# Minibinder substitutions against a PadR family regulator

The target was a PadR family transcriptional regulator from Paraburkholderia.

Target sequence: MHAIVHALSLTGPVKADKSLSSHIDLTILAALDKQPMHGYALIAHLREVSDGLFDFPEGTIYPVLHALEQKGFVESDWEIGESGRKRRSYSITAAGKTELAGKAARWAQFSKAIDRFLRAAKVPKKA

Starting binder: MELPDFKSIKEFDEYVKDIKDREEYKNFMYRVVYGGNLYEDDFIEQGFDPDSTSDILKAIDYFADKYEEALKNQ

The predicted pose of the binder on its target:
């Protein structure tokens, strides 16, 4: 079991809110760094990688993708599939890769610090 | 699961008629719009550019408000 993931999901699935939007950004940029994706594939990918913890609704994800595009970190275009339907495809930009690297470094530093506190709290006091 | 193609917002609203929560309605509309399952004429009629992501966000809010208002009259 992922203790950190469980601690972040204190009572159930992670709910979308403004305080978590920058962390959603990190996961989206990381996913798009591997390959371009349609929005549906991105939503499914976030859910699958997190074992269901990051099960964000379309109404949360698409506005975040729009904001990332406005900042220049993501670009998108309509694609016409074999069926003739339009689907929005997203890809990370060079600026987005730089932003991802910075966010990942800050997260690594933060998570190491938290882990120190969690290990200390588990030290037995009795013998 | 493959969603139907909708010829209008009216047809979409009938498909999701059991949804009573505005935010759940918006989630479904995002899914069909970004999956190309929604016919765009209603967006254009209301003055939204279906090729503008900014306008799509505004249009979905607009139609969610109209749907919620219609639920009050049922």
């Amino acid at each position: 079991m992922h203790a950190i993931v469980h601690a972040l999901s204190l009572t159930g699935p992670v709910k979308a809110d403004k305080s978590l939007s920058s962390h959603i950004d990190l996961t989206i940029l990381a996913a798009l760094d591997k390959q371009p994706m349609h929005g549906y594939a991105l939503i499914a990918h976030l859910r699958e990688v997190s074992d269901g913890l990051f099960d964000f609704p379309e109404g949360t994800i698409y506005p975040v993708l729009h904001a990332l595009e406005q900042k220049g970190f993501v670009e998108s275009d309509w694609e016409i599939g074999e069926s003739g339907r339009k689907r929005r495809s997203y890809s990370i930009t060079a600026a987005g890769k730089t932003e991802l690297a910075g966010k990942a470094a800050r997260w690594a530093q933060f998570s190491k610090a938290i882990d120190r506190f969690l290990r200390a709290a588990k030290v037995p006091k009795k013998a | 699961m493959e969603l139907p193609d909708f010829k209008s917002i009216k047809e979409f609203d009938e498909y999701v008629k059991d949804i009573k929560d505005r935010e759940e309605y918006k989630n479904f509309m995002y899914r069909v719009v970004y999956g190309g399952n929604l016919y765009e004429d209603d967006f254009i009629e209301q003055g939204f550019d279906p090729d503008s992501t900014s306008d799509i966000l505004k249009a979905i809010d607009y139609f969610a408000d109209k749907y919620e208002e219609a639920l009050k009259n049922q």

All structures and binding outcomes here were computed, and none was checked by experiment.

## Helix 2 and the binder's acidic residues

The first mutant put R31Y and E40Q into the starting binder, the initial template. Binder Arg31 had formed a salt bridge with target Glu58, and binder Glu40 another with target Lys86. Following these substitutions, predicted binding was sharply reduced. The mutant could not be docked reliably, possibly because neither neutral replacement could keep its charge pair.

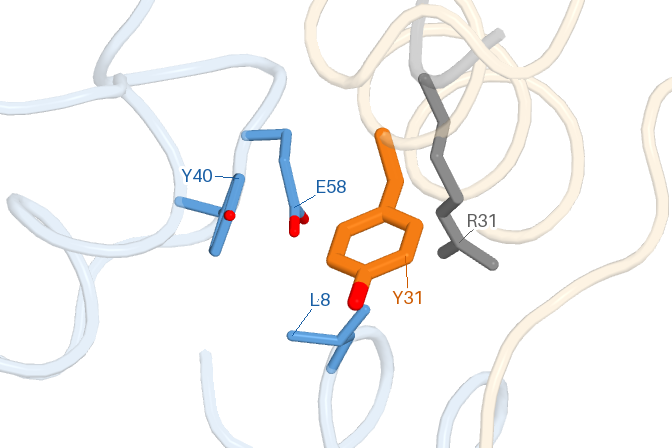
R31Y near target Tyr40 and Glu58, with the old side chain gray, the new one orange and target residues blue. Each close-up shows one of several predicted models, with close polar atoms joined by dashes; the text goes by what most predictions agree on, which may be fewer bonds.

D5A and D51Y replaced aspartates that had paired with target Arg85 and Lys86, respectively. If tested, this mutant would be expected to come out about level with the template, which was retained. Binder Tyr51 lay against target Trp78 and Lys86 and hydrogen-bonded to both, while Ala5 only grazed Arg85 and binder Glu40 lost its salt bridge. The new aromatic contacts may have offset the lost charge pairs.

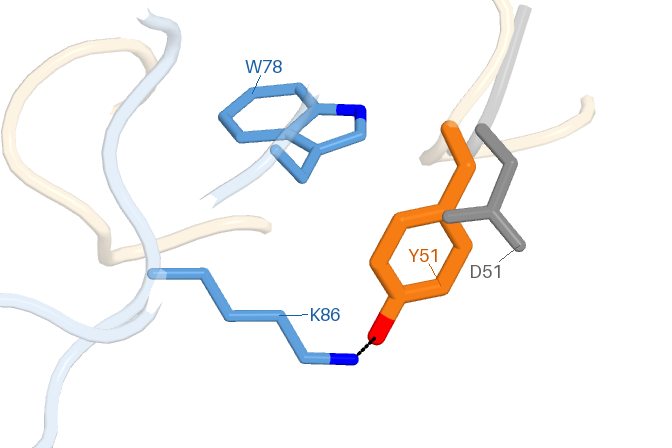
D51Y beside target Trp78 and Lys86.

N27D and Y30H both fell in helix 2. Binder Asn27 had touched target Pro57 and hydrogen-bonded to the Gly59 backbone, while binder Tyr30 had covered target Glu58, Gly59, Tyr62 and Pro63. The mutant was predicted to engage the target far less strongly than the template did. No dependable complex emerged; a carboxylate near Glu58 and a smaller, more polar ring could each have contributed.

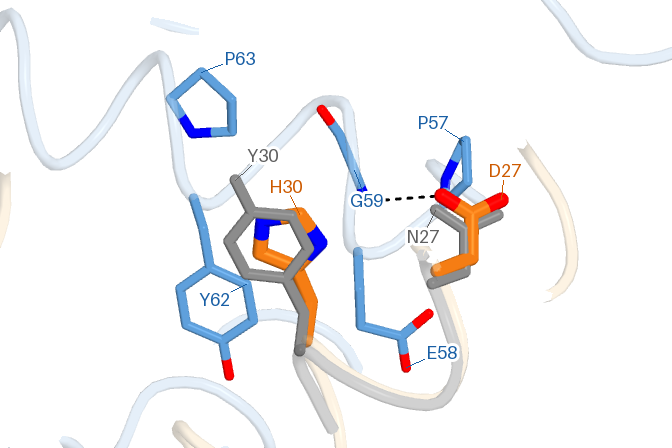
Y30H and N27D with target Pro57, Glu58, Gly59, Tyr62 and Pro63.

N27R and D51V changed the binder's contacts with target Pro57 and Gly59 and its salt bridge to target Lys86. This mutant was predicted to show much weaker binding than the template. Its placement was uncertain, perhaps because arginine was too long to reproduce asparagine's hydrogen bond, though the valine may also have mattered.

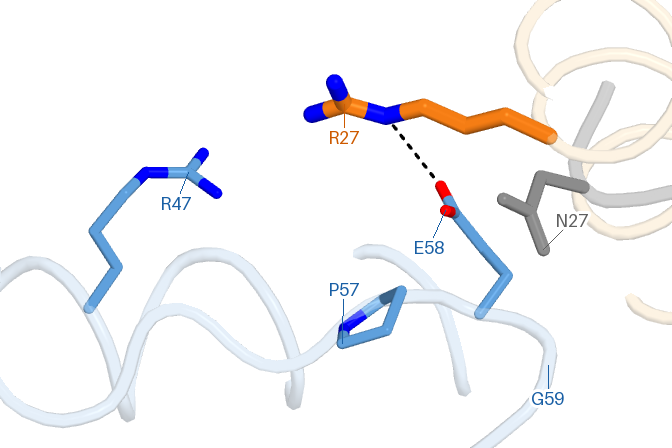
N27R near target Arg47, Pro57, Glu58 and Gly59.

R31A and D51S shortened the side chains that had paired with target Glu58 and Lys86. In this mutant, the modelled interaction was greatly weakened. No clear binding arrangement was found. Two salt bridges were probably lost, with no larger contact surface to compensate.

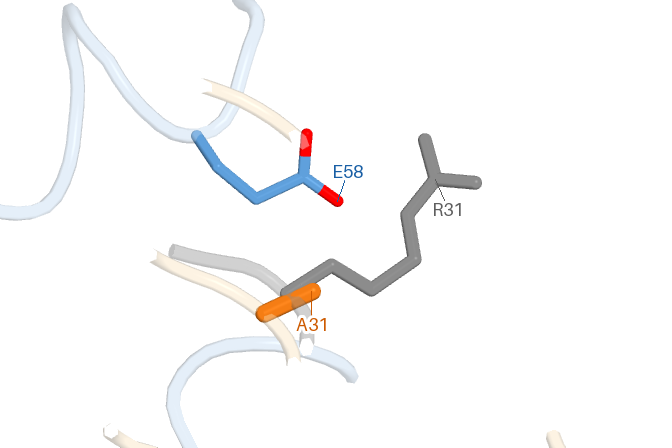
R31A beside target Glu58.

N27Q lengthened the binder amide next to target Pro57 and Gly59, and E40I replaced a partner of target Lys86. Together they were predicted to disfavor binding heavily. The complex was too uncertain to read. One extra methylene may have misplaced the amide, but its effect could not be separated from that of the isoleucine.

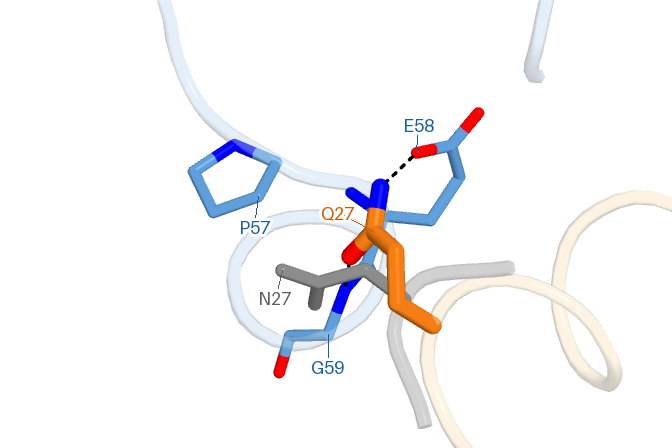
N27Q with target Pro57, Glu58 and Gly59.

Y30F removed the hydroxyl from the binder ring covering target Glu58, Gly59, Tyr62 and Pro63, while Y34R replaced the ring against target Tyr62 and Arg88. Following these substitutions, computed binding was greatly reduced. The binder had no well-defined position. Trading a ring for a positive charge near Arg88 was a plausible cause, although the lost hydroxyl could also have counted.

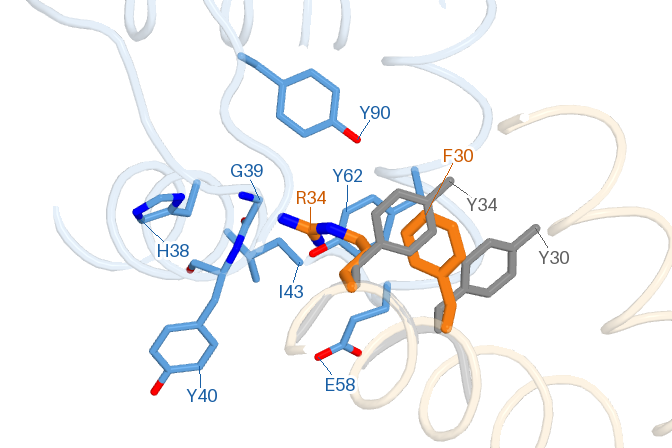
Y34R and Y30F overlaid on the template's pose, near target Tyr40, Glu58, Tyr62 and Tyr90.

## Around target Trp78 and Lys86

D51F and T53D replaced a loop residue paired with target Lys86 and a helix 4 residue resting on target His66. If tested, this mutant would be expected to come out ahead, and it became the template. Binder Phe51 lay against target Trp78 and Lys86, with a backbone hydrogen bond to Trp78. Binder Asp53 kept the His66 contact and formed a salt bridge with target Arg88, despite sitting near target Glu69. Binder Tyr34 also reached Trp78, and the backbone of binder Pro50 bonded to Lys86. Both the ring and the new charge pair may have helped.

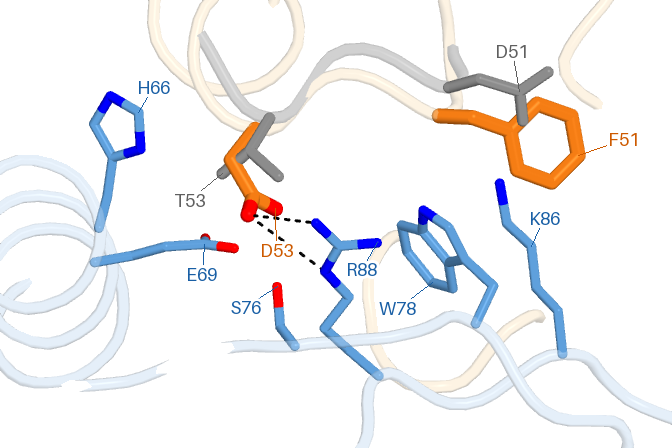
T53D and D51F among target His66, Glu69, Trp78, Lys86 and Arg88.

R31Y and Y34A altered the binder's partner for target Glu58 and the ring that now touched target Tyr62, Trp78 and Arg88. In the prediction, the mutant engaged the target far less strongly than the template did. It could not be placed with confidence, probably because a salt bridge and a broad aromatic contact went together.

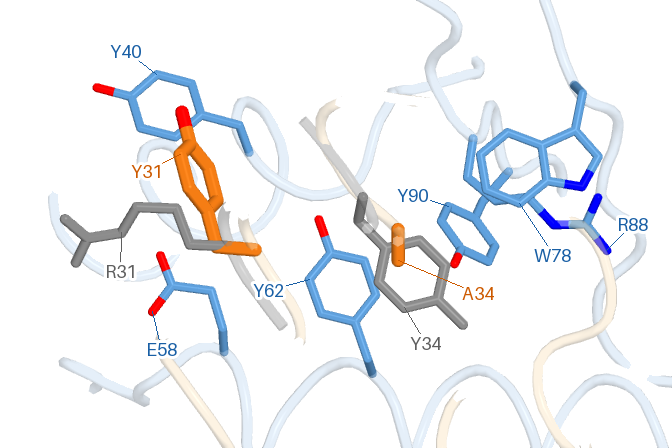
Y34A and R31Y overlaid on the template's pose, with target Tyr40, Glu58, Tyr62, Trp78 and Arg88.

Y34Q replaced that same ring, and N27K the amide beside target Pro57 and Gly59. The mutant was expected to show much weaker binding than the template. Modelling gave no trustworthy complex. Glutamine presumably could not match the ring's surface, nor lysine the geometry of the short amide.

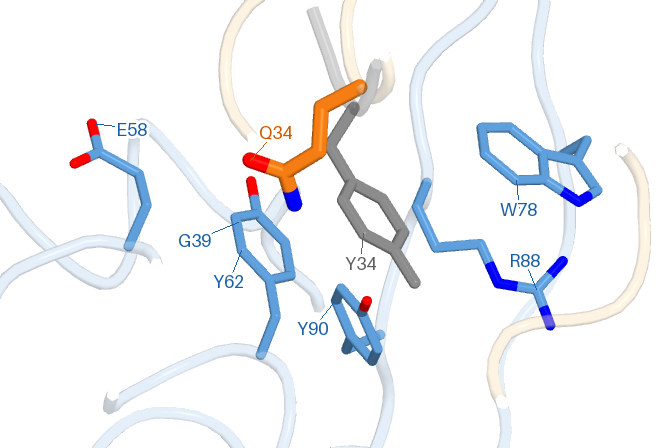
Y34Q overlaid on the template's pose, near target Tyr62, Trp78, Arg88 and Tyr90.

F28L changed a binder residue with no lasting target contact, and E40N one that had formed a salt bridge with target Lys86. In this mutant, the predicted interaction was strengthened, and both substitutions were carried forward. Neither new residue touched the target consistently, so the contacts did not explain the gain.

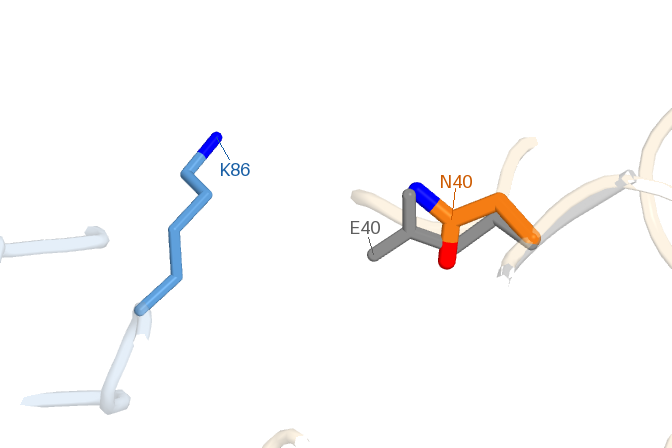
E40N near target Lys86.

## Helices 2 and 4 along target Tyr62, Pro63 and His66

G35E added a side chain where the binder had only brushed target Arg85 and Lys86, and L57F enlarged one resting on target Pro63 and His66. The pair was predicted to favor binding and entered the template. Binder Glu35 hydrogen-bonded to target Tyr62 and the backbone of Gly39 and Tyr40, lay against Tyr40 and paired with Arg87. Binder Phe57 added a contact with Tyr62. Binder Arg31 reached Tyr40, and binder Tyr34 and Gly36 made backbone bonds to target Arg88 and Lys86, although binder Asn27 left target Pro57. The glutamate seemed to fill an unused polar site while the ring extended the packing.

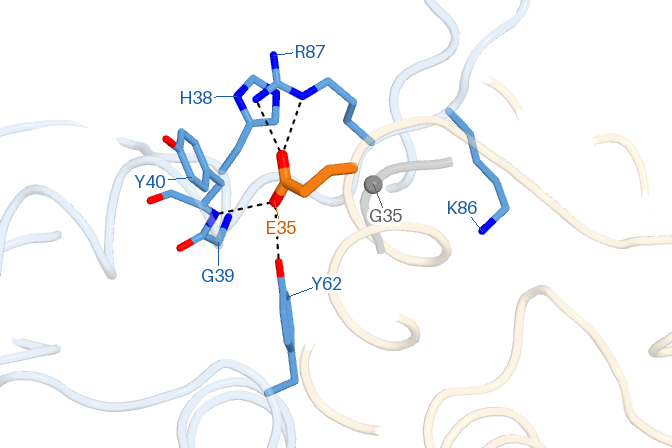
G35E among target Gly39, Tyr40, Tyr62, Lys86 and Arg87.

N27E replaced the amide bonded to the backbone of target Gly59, and F57M the ring on target Tyr62, Pro63 and His66. Following these substitutions, predicted binding fell steeply. Binder Glu27 touched target Pro57 and bonded to the Glu58 and Gly59 backbone, but brought its negative charge close to Glu58. Binder Met57 did not reach Tyr62. Repulsion and reduced packing probably outweighed the added contacts.

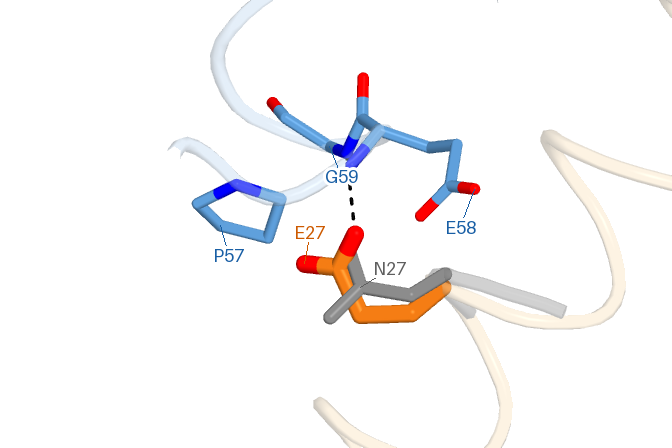
N27E beside target Pro57, Glu58 and Gly59.

E35M replaced the carboxylate engaging target Gly39, Tyr40, Tyr62 and Arg87, while F57L returned the ring on target Tyr62, Pro63 and His66 to leucine. If tested, this mutant would be expected to fall far behind the template. Binder Met35 kept only the packing against Tyr40, and Leu57 lost Tyr62. Binder Asn27 regained target Pro57, but binder Arg31, Tyr34 and Asp53 also lost interactions. This suggested that bulk alone could not replace the polar network, though the smaller residue at 57 may have shared the blame.

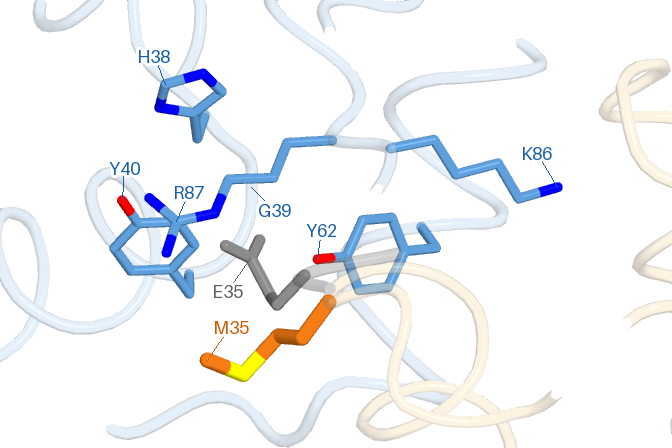
E35M with target Gly39, Tyr40, Tyr62 and Arg87.

Y15F and S54D changed residues in binder helices 1 and 4 that had made no persistent target contact. The mutant was computed to engage the target more strongly than the template did, and replaced it. Binder Asp54 hydrogen-bonded to target His66, while binder Asn27 and Tyr39 settled against target Glu58 and Arg85, respectively. The new bond was a likely contributor, but Phe15, still off the interface, could have acted through the fold.

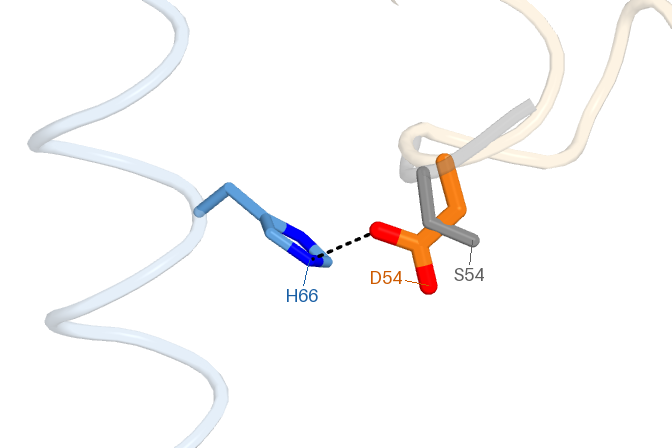
S54D beside target His66.

## The binder's loops and neighboring helices

G36E replaced a loop glycine whose backbone had bonded to target Arg85 and Lys86, and F57W enlarged the ring on target Pro63 and His66. This mutant was expected to bind much more weakly than the template. No reliable docking was obtained. The loop may have needed glycine's backbone freedom, or tryptophan may have been too bulky.

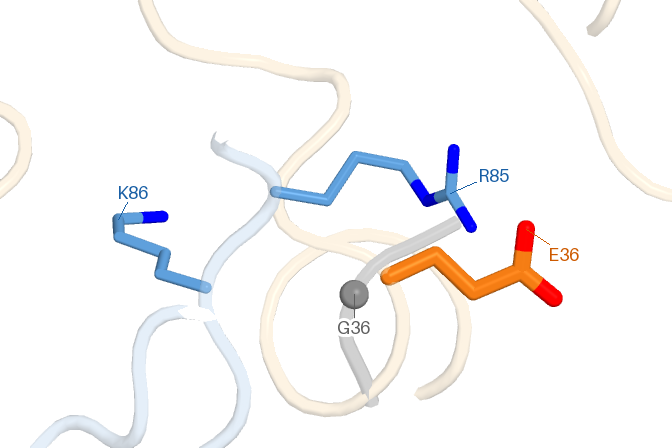
G36E overlaid on the template's pose, with target Arg85 and Lys86.

R31H changed the arginine that had engaged target Tyr40 and Glu58, and F51L the ring against target Trp78 and Lys86. In this mutant, the computed interaction was severely weakened. Its position on the target was unresolved. Histidine probably lacked arginine's reach and dependable charge, and leucine offered no flat face to Trp78.

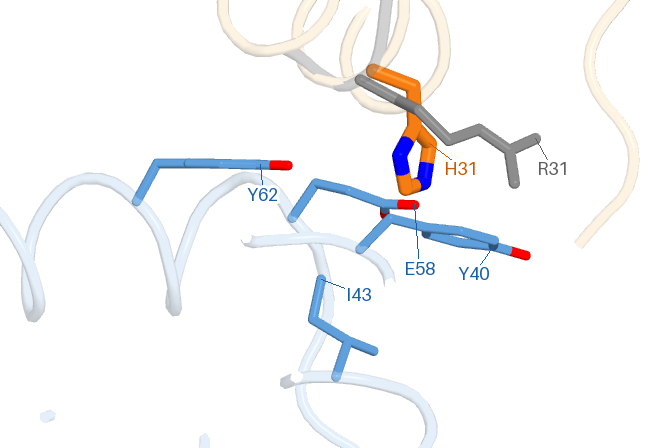
R31H overlaid on the template's pose, near target Tyr40, Ile43, Glu58 and Tyr62.

R31E reversed the binder's charge beside target Tyr40 and Glu58, and F51G removed the side chain on target Trp78 and Lys86. The pair was predicted to disfavor binding strongly. Binder Glu31 sat near Glu58, presumably repelling it, and Gly51 made no stable contact. Binder Pro50 and Ile56 also lost their holds on Lys86 and Trp78, suggesting that the ring had helped seat its neighbors.

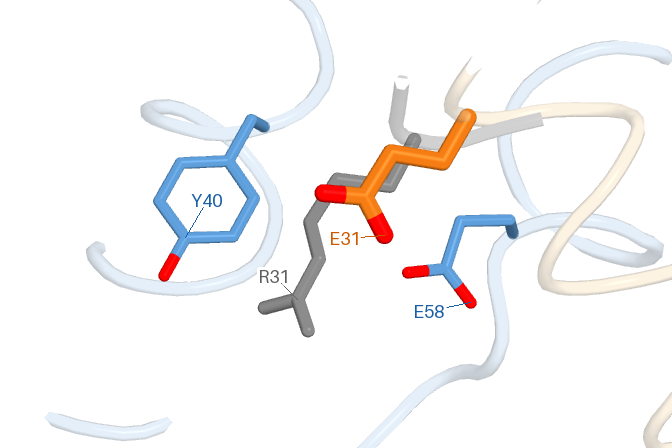
R31E with target Tyr40 and Glu58.

## The final interface

The best design carried Y15F, F28L, G35E, E40N, D51F, T53D, S54D and L57F. Its predicted binding was far better than that of the starting binder, and its interface was modelled with confidence.

Final binder: MELPDFKSIKEFDEFVKDIKDREEYKNLMYRVVYEGNLYNDDFIEQGFDPFSDDDIFKAIDYFADKYEEALKNQ

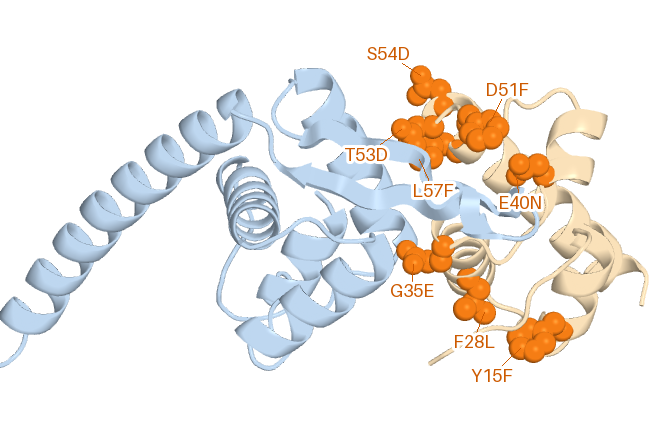
The final complex, with the target pale blue, the binder pale orange and side chains that differ from the start as orange spheres.

The predictions favored a binder helix 2 with a short, neutral amide at 27 for the backbone of target Gly59, and arginine at 31 for target Glu58 and Tyr40. Tyrosines at 30 and 34 covered target Tyr62 and its surroundings, and glutamate at 35 bonded to target Gly39, Tyr40 and Tyr62. In the loops, they favored glycine at 36 for backbone pairing with target Lys86 and an aromatic ring at 51 against target Trp78. On helix 4, they favored aspartates at 53 and 54 near target His66, the former also pairing with target Arg88, and phenylalanine at 57 over target Pro63 and His66. Binder position 40 needed no charge, as Asn40 hydrogen-bonded to Lys86 in the final model.

Because substitutions came in pairs, these single-position preferences remained inferences. The predictions argued against placing acids near target Glu58, replacing binder Asn27, Tyr30, Arg31, Tyr34 or Gly36, and giving up the carboxylate at 35 or the phenyl rings at 51 and 57.